User: Which surface of the target, a DUF971 domain-containing protein from a Chloroflexota bacterium, does this antibody Fv cover?

Target: MMQITWEGGHVSSYRGEQLRWACPCAECRGEAGAPGRLSRVRNLPDEELRIQDVTLVGQYALQIRFDSGHATGLYSFSYLRSLDRADRPG

Starting Fv: VH: QVQLVQSGAEVKKPGSSVKVSCKASGGTLSDLGISWVRQAPGQGLEWMGRIDLYYDTTNYAQKFQGRVTITADKSTSTAYMELSSLRSEDTAVYYCARIGPVVKMGKGSSGKAVWGQGTAVTVSS VL: DIQMTQSPSSLSASVGDRVTITCRASQSIGDLLSWYQQKPGKAPKLLIYAADNLQSGVPSRFSGSGSGTDFTLTITSLQPEDFATYYCQQGRSLPSTFGQGTKVEIK

Structure prediction before any mutation:
């Protein structure tokens, strides 16, 4: 579980599963009209879903590394806020 | 690397208003929001208010409620703080700041704070 | 509003000294406390966030501790560049109030 405390004290919580399935990298999401890897699978091994480490990139995004070694997703703080409000697609 | 660059020093008369700008340079204004803090000569830091750019909401310290207005223009990456009905005790350096969120995952993660250089406002007769 | 009280208001110290500054919140703020350093004519610089986390690029002689209402900033071997004013700020609720500051002066 990753937690973000925003300025003013509000706390958002994110499960590893949620973050992994929402990975914004080109491989996972797709790019230039090509479908991404995650659109082609329904399940991932547990190590793909466990957060290993979180690193601040620049001043506005997080790099999230999973136990599988996947770490190519950069999650902007705007994107992370959008995940708080979105229903998960099936 | 984003920097916050503020407008220049101002000399104002009591009863007037001042509007200080705070422009993101080297990037764009993020949705993290901008806070405004002032410091009177020889005094401590005083939080004035903030704007949350994701939710487009403002919060002001009660002391300034009714006199302060904080706005932002995302197209120019600029935030503004306007203080009206100025008094001599409003003489201060006014700072804008972007305070990054605290991220917790185990022990390691970050807080980041970016401050503008400050804008001196002098209110005198 | 949450009031933040720093102690002492000022102190004099020599290079090499151990310096301790305290900050007390009027109600629990968990660990949502930041420490800043400010030199004359400059904007504040973040040193510590979430009570005990050292900001990147800040020397390891700085450390923070505490939770709830009582917090401490420690400098284990004071250096010439550490003569400055230090502020705590709570991040639990708005307005995000500061302590009144502690001026650290050379003896």
């Amino acid at each position: 579980m990753m937690q973000i405390t925003w300025e003013g004290g509000h706390v958002s919580s994110y499960r590893g599963e949620q973050l992994r399935w929402a990975c914004p990298c080109a491989e996972c999401r797709g790019e230039a009209g090509a479908p991404g890897r995650l659109s082609r699978v329904r399940n991932l091994p547990d190590e793909e879903l466990r957060i290993q480490d979180v690193t601040l990139v620049g001043q506005y995004a997080l790099q999230i590394r999973f136990d599988s070694g996947h770490a190519t997703g950069l999650y902007s703080f705007s994107y992370l806020r959008s995940l708080d409000r979105a229903d998960r697609p099936g | 690397q984003v920097q916050l660059v503020q407008s220049g020093a101002e000399v104002k008369k009591p009863g007037s208003s001042v509007k200080v700008s705070c422009k993101a340079s080297g990037g764009t204004l993020s949705d993290l929001g901008i806070s405004w803090v002032r410091q009177a000569p020889g005094q401590g830091l005083e939080w004035m208010g903030r704007i949350d750019l994701y939710y487009d909401t403002t919060n002001y310290a009660q002391k300034f409620q009714g006199r302060v207005t904080i706005t932002a223009d995302k197209s120019t990456s600029t935030a503004y703080m306007e203080l009206s009905s100025l008094r001599s005790e409003d003489t201060a350096v006014y700072y804008c700041a972007r305070i990054g969120p605290v991220v917790k995952m185990g022990k390691g993660s970050s807080g980041k704070a970016v401050w503008g250089q400050g804008t001196a406002v002098t209110v005198s007769s | 509003d949450i009031q933040m009280t720093q102690s002492p208001s000022s102190l004099s110290a020599s290079v090499g000294d151990r310096v301790t500054i305290t900050c007390r919140a009027s109600q629990s703020i968990g660990d949502l406390l930041s420490w800043y350093q400010q030199k004359p004519g400059k904007a504040p610089k973040l040193l510590i966030y979430a009570a005990d986390n050292l900001q990147s690029g800040v020397p390891s002689r700085f450390s923070g501790s505490g939770s709830g209402t009582d917090f401490t900033l420690t400098i284990t071997s004071l250096q010439p560049e550490d003569f400055a004013t230090y502020y705590c700020q709570q991040g639990r609720s708005l307005p995000s109030t500061f302590g009144q500051g502690t001026k650290v002066e050379i003896k």

Model: It covers the target's N-terminal strand and the turn after it, M2 to G9, a neighboring hydrophobic patch including V54, L56 and L62, the loop at Q59, and a helix bearing F77, S78 and R81. The third heavy-chain loop pairs backbone to backbone with that first strand, while HC R50 and HC D52 form salt bridges with the target's E7 and R81.

HC and LC mark the binder's heavy and light chains, and residues without a prefix are the target's. Numbering is sequential along each chain. All structures and binding outcomes here are computed, with no measurements behind them. Each candidate is built on the baseline, the best design so far, and compared with it.

User: Would HC Y54→F/HC M105→F hurt how this binder sticks to the target?

Model: No, it's predicted to help, and this candidate becomes the baseline. HC 54 loses its hydroxyl, keeps R81 and adds S78. At HC 105, methionine lies against M2, I51 and V54, and phenylalanine extends that to Q52 and D53. A broad, rigid ring plausibly covers this patch better, though either swap could supply the gain.

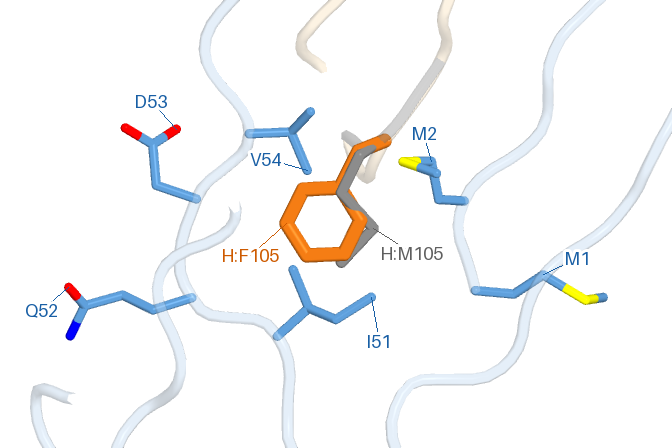
HC M105→F beside M2 and I51 to V54, with the old side chain gray, the new one orange and target residues blue. Only one of the repeated predictions is pictured each time, with dashes for its possible hydrogen bonds; the text follows the consensus of the predictions, so the two can differ.

User: Is HC L32→H/HC P101→V/LC R92→A likely to strengthen binding?

Model: No, it probably weakens it greatly, and no reliable pose emerges. In the baseline, HC L32 touches F77, HC P101 nestles against I4, W6 and F77, and LC R92 only grazes G8 and G9. Adding polarity and removing proline's rigidity may both disturb the fit around F77.

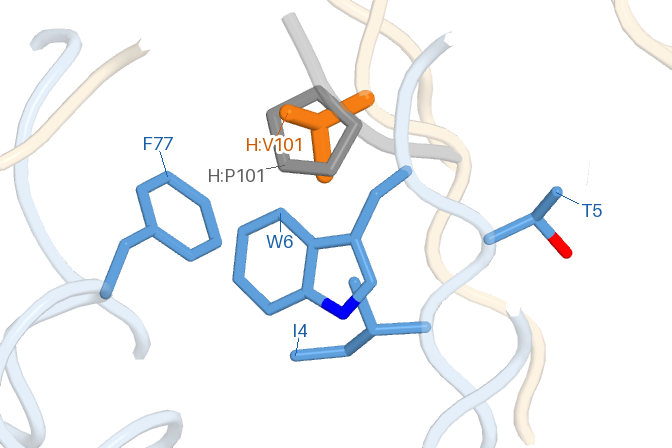
HC P101→V with I4, T5, W6 and F77.

User: Does binding survive HC P101→M/HC V102→I intact?

Model: No, predicted binding falls sharply, leaving no dependable pose. HC V102 hydrogen-bonds to T5 through its backbone, which isoleucine could in principle also do. That makes losing the compact proline against I4, W6 and F77 the likelier cause, though the swaps aren't separated.

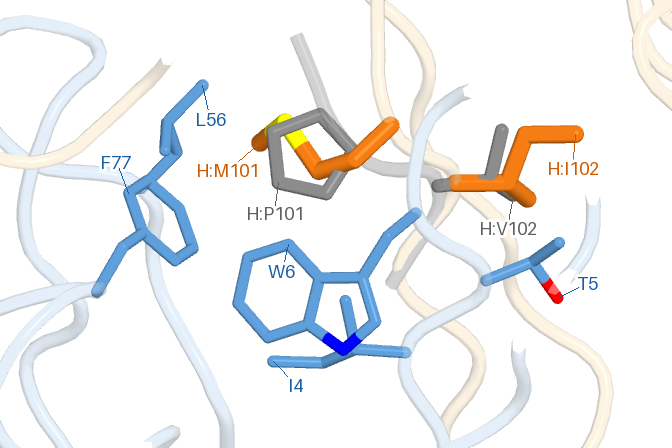
HC P101→M/HC V102→I with I4, T5, W6, L56 and F77.

User: Does HC D52→Q/HC F105→V reduce binding to the target?

Model: Yes, the predicted drop is large, and the complex has no trustworthy arrangement. Neutral glutamine cannot replace the salt bridge from HC D52 to R81, and valine is probably too short to span M2 and I51 to V54 as the ring does.

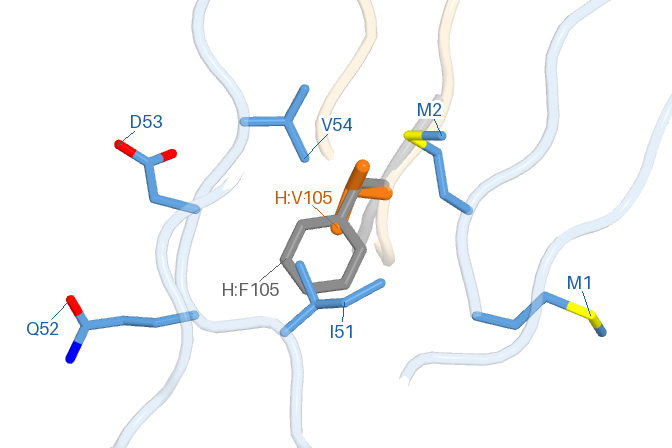
HC F105→V with M2 and I51 to V54.

User: With HC Y55→H/HC F105→L/LC L32→F, does the binder become less sticky toward the target?

Model: Yes, it's expected to be far less sticky, with no convincing placement. The swaps shrink the ring lying against R81 and R88, remove the aromatic face over I51 to V54, and add bulk where LC L32 meets T5. Any of these could spoil the fit.

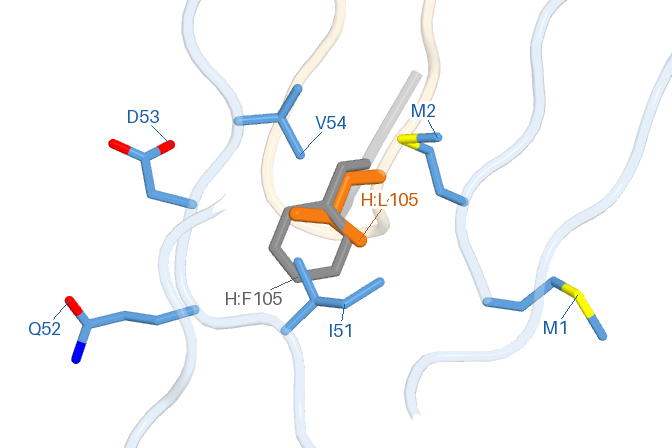
HC F105→L with M2 and I51 to V54.

User: Would HC R98→H/HC V103→K hurt how it sticks?

Model: Yes, it's predicted to hurt badly, and the pose becomes uncertain. HC R98 hydrogen-bonds to the side chain and backbone of Q59, which histidine may not reach. HC V103 sits among M2, I4, L62 and F77, a greasy site where burying lysine's charge would be costly.

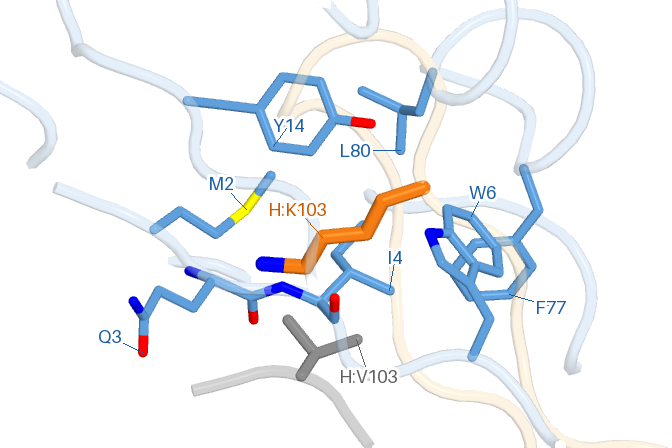
HC V103→K, laid onto the earlier design's pose, with M2, I4, W6 and F77.

User: Is HC Y55→W/HC K112→T likely to strengthen binding?

Model: Yes, the prediction improves, and both swaps join the baseline. Tyrosine at HC 55 rests on R81 and R88, whereas tryptophan lies along D87, R88 and P89 and hydrogen-bonds to the D87 backbone. HC 112 touches Q59 before and after. Elsewhere, HC S110 picks up L56, while HC R98 loses its bond to the Q59 side chain. The larger ring is a plausible source of the gain, but isn't tested alone.

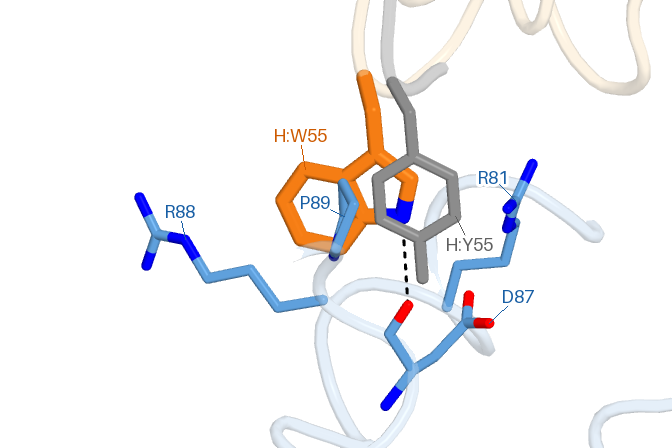
HC Y55→W with R81, D87, R88 and P89.

User: Does binding survive HC W55→D/HC F105→N intact?

Model: No, it weakens in the prediction. Aspartate gives up D87 to P89 and merely brushes R81, despite their opposite charges. Asparagine keeps only V54 from a patch that also includes M1, M2 and I51 to D53. Small polar side chains seem to cover too little at these sites.

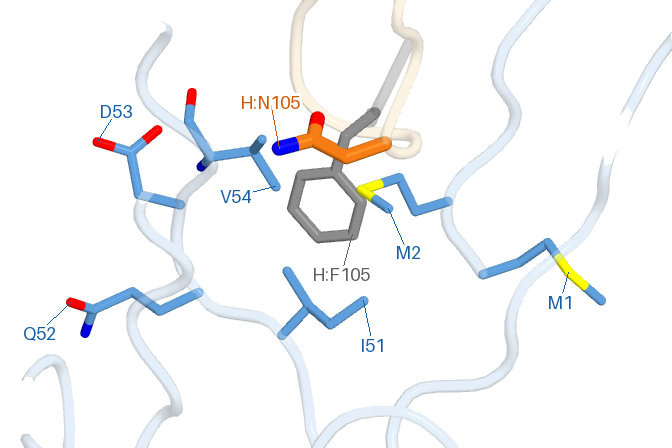
HC F105→N with M1, M2 and I51 to V54.

User: Does HC S35→Q/LC L32→A reduce binding?

Model: Yes, computed binding declines. Serine hydrogen-bonds to E7, but the longer glutamine hardly touches it, and HC R50 and HC I99 also stop packing against E7. Alanine at LC 32 loses T5. The space around E7 may suit only a small partner at HC 35.

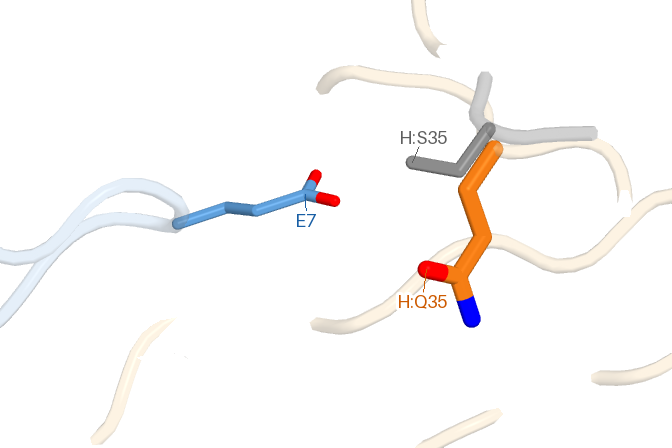
HC S35→Q with E7.

User: With HC D31→N/HC F54→L/HC F105→L, does the binder become less sticky?

Model: Yes, much less by prediction, and no pose is credible. HC D31 hydrogen-bonds to S78 near the start of the helix, where negative charge is often favorable. The leucines replace flat rings against R81 and S82 and over I51 to V54. Hydrophobicity alone may not be enough, although the lost charge could also be responsible.

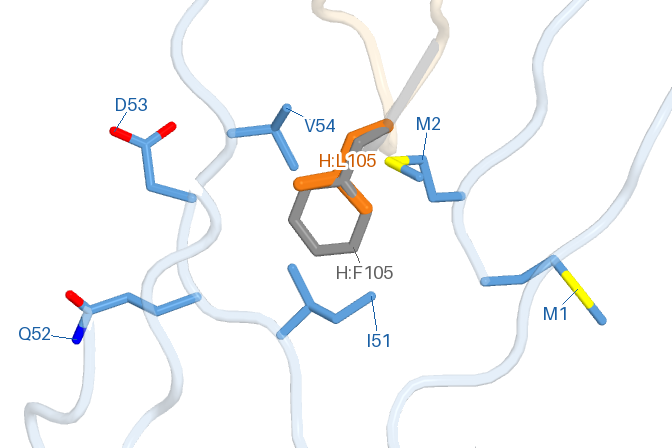
HC F105→L with M1, M2 and I51 to V54.

User: Would HC S35→F/HC D52→V/HC R98→N hurt how it sticks?

Model: Yes, it should hurt severely, with the model finding no reliable pose. Phenylalanine cannot make serine's hydrogen bond to E7, valine cannot pair with the charge of R81, and asparagine is probably too short to reach the Q59 backbone.

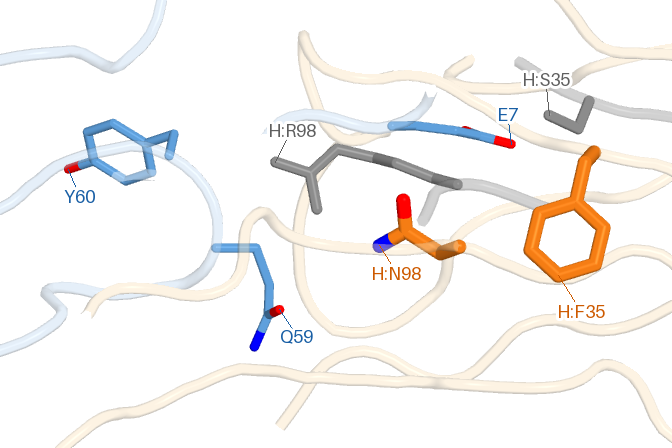
HC R98→N/HC S35→F with E7, Q59 and Y60.

User: Is HC F54→Y/HC W55→Y/HC F105→M likely to strengthen binding?

Model: No, it probably weakens it. These are the starting residues at those positions. HC 54 keeps R81 but loses S82, and HC 105 loses Q52 and D53. Tyrosine at HC 55 hydrogen-bonds to D87 but lets go of R88 and P89. This supports the baseline's rings as a set, perhaps for the surface they cover.

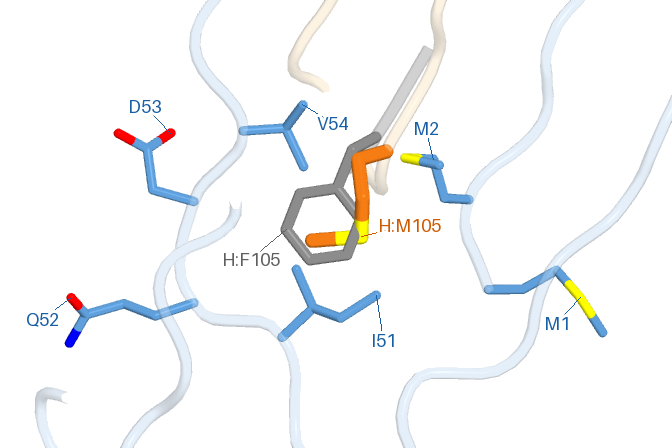
HC F105→M with M1, M2 and I51 to V54.

User: Does binding survive HC D31→F/HC D52→L intact?

Model: No, it's predicted to weaken drastically, without a settled pose. The aspartates supply a hydrogen bond to S78 and a salt bridge to R81. Their hydrophobic replacements can make neither, probably leaving this polar face of the helix without partners.

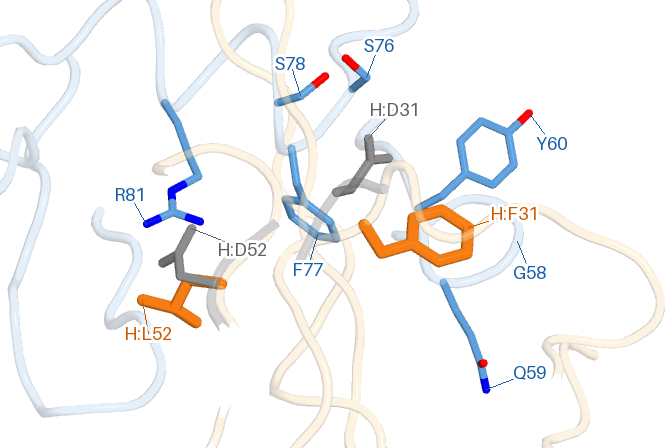
HC D31→F/HC D52→L, laid onto the earlier design's pose, with F77, S78 and R81.

User: Does HC G106→K/HC S110→I/LC L94→F reduce binding?

Model: No, predicted binding increases, making this candidate the baseline. Serine at HC 110 touches only L56, while isoleucine spreads across V54, T55 and L56. Phenylalanine at LC 94 keeps G8 and adds E7. HC 106 goes from no lasting contact to skimming M1. The added nonpolar packing may outweigh some losses: HC V103 leaves F77, HC F105 leaves M1 and M2, and HC R50 nears the similarly charged R81. No swap can be credited alone.

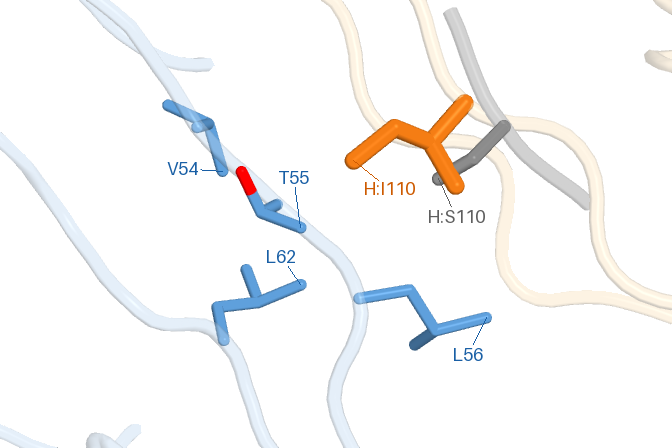
HC S110→I with V54, T55, L56 and L62.

User: With HC W55→F/HC P101→A, does the binder become less sticky?

Model: Yes, far less in the model. Phenylalanine abandons D87 to P89 for R81 and R85. Alanine keeps W6 but loses I4 and F77, presumably underfilling proline's site. HC V103 regains F77 and HC F105 gains M2 and I51, apparently without making up the difference.

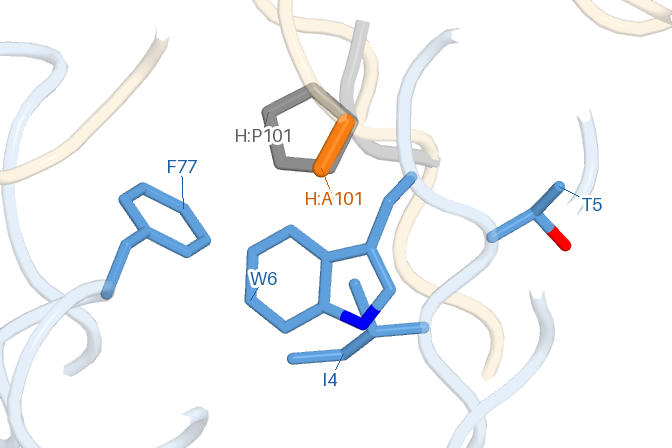
HC P101→A with I4, T5, W6 and F77.

User: Would HC W55→Y/HC I99→G/LC F94→L hurt how it sticks?

Model: Yes, it's predicted to hurt a lot. Tyrosine keeps D87 to P89 and adds R81 and hydrogen bonds to the target backbone, so its contacts don't explain the drop. Glycine trades isoleucine's packing on E7 for a backbone hydrogen bond, and leucine at LC 94 retains only G8. HC P101 also loses I4, so a looser loop and a less enclosed E7 may be to blame.

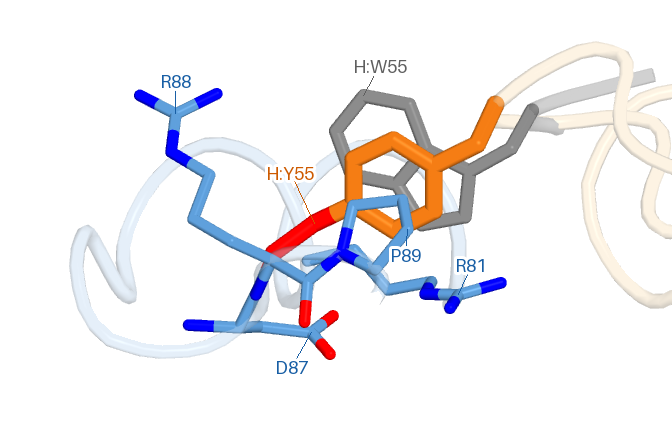
HC W55→Y with R81, D87, R88 and P89.

User: Is HC D52→K/HC G100→K likely to strengthen binding?

Model: No, it probably weakens it greatly, and no pose can be trusted. Lysine at HC 52 puts a positive charge where aspartate pairs with R81, inviting repulsion. HC G100 has no stable target contact, but a long side chain there could distort the loop beside HC P101.

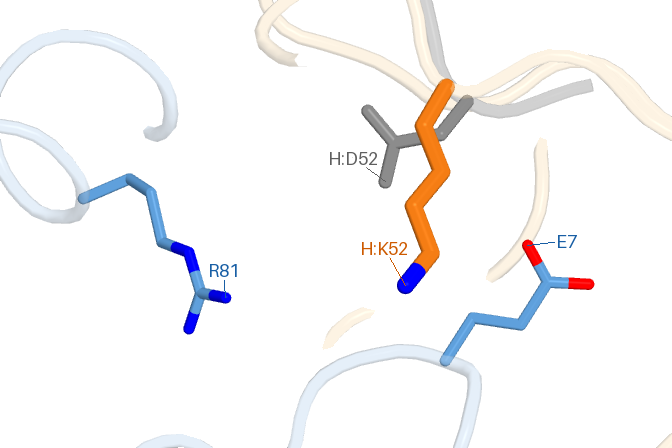
HC D52→K with E7 and R81.

User: Which design comes out best overall?

Model: The one carrying HC Y54→F/HC Y55→W/HC M105→F/HC G106→K/HC S110→I/HC K112→T/LC L94→F. It is predicted to bind far better than the start, with a confidently modelled interface.

Final Fv: VH: QVQLVQSGAEVKKPGSSVKVSCKASGGTLSDLGISWVRQAPGQGLEWMGRIDLFWDTTNYAQKFQGRVTITADKSTSTAYMELSSLRSEDTAVYYCARIGPVVKFKKGSIGTAVWGQGTAVTVSS VL: DIQMTQSPSSLSASVGDRVTITCRASQSIGDLLSWYQQKPGKAPKLLIYAADNLQSGVPSRFSGSGSGTDFTLTITSLQPEDFATYYCQQGRSFPSTFGQGTKVEIK

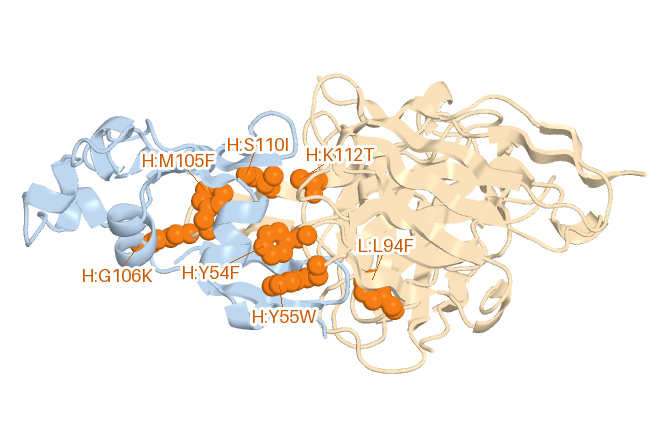
The whole final complex, with the target pale blue, the binder pale orange and side chains that differ from the start as orange spheres.

User: What does this target want from a binder?

Model: The predictions favor a third heavy-chain loop that pairs with Q3 and T5 through the backbones of HC K104 and HC V102. They favor proline at HC 101 against I4, W6 and F77, and a small hydrophobic residue at HC 103 against M2, I4 and L62.

Around that core, they favor precise polar partners: HC D31 for S78, HC D52 for R81, HC R98 for the Q59 backbone, and HC S35 and HC R50 for E7, with HC I99 alongside. At the edges, they favor broad or branched nonpolar side chains: HC F54 on the helix, HC W55 along D87 to P89, HC F105 and HC I110 around V54, and LC F94 over E7 and G8.

They disfavor replacing HC P101, removing or reversing the charge at HC 52, enlarging HC 35, putting charge at HC 103, and shrinking the rings at HC 55 and HC 105. Every candidate combines swaps, so these preferences for individual positions remain inferences.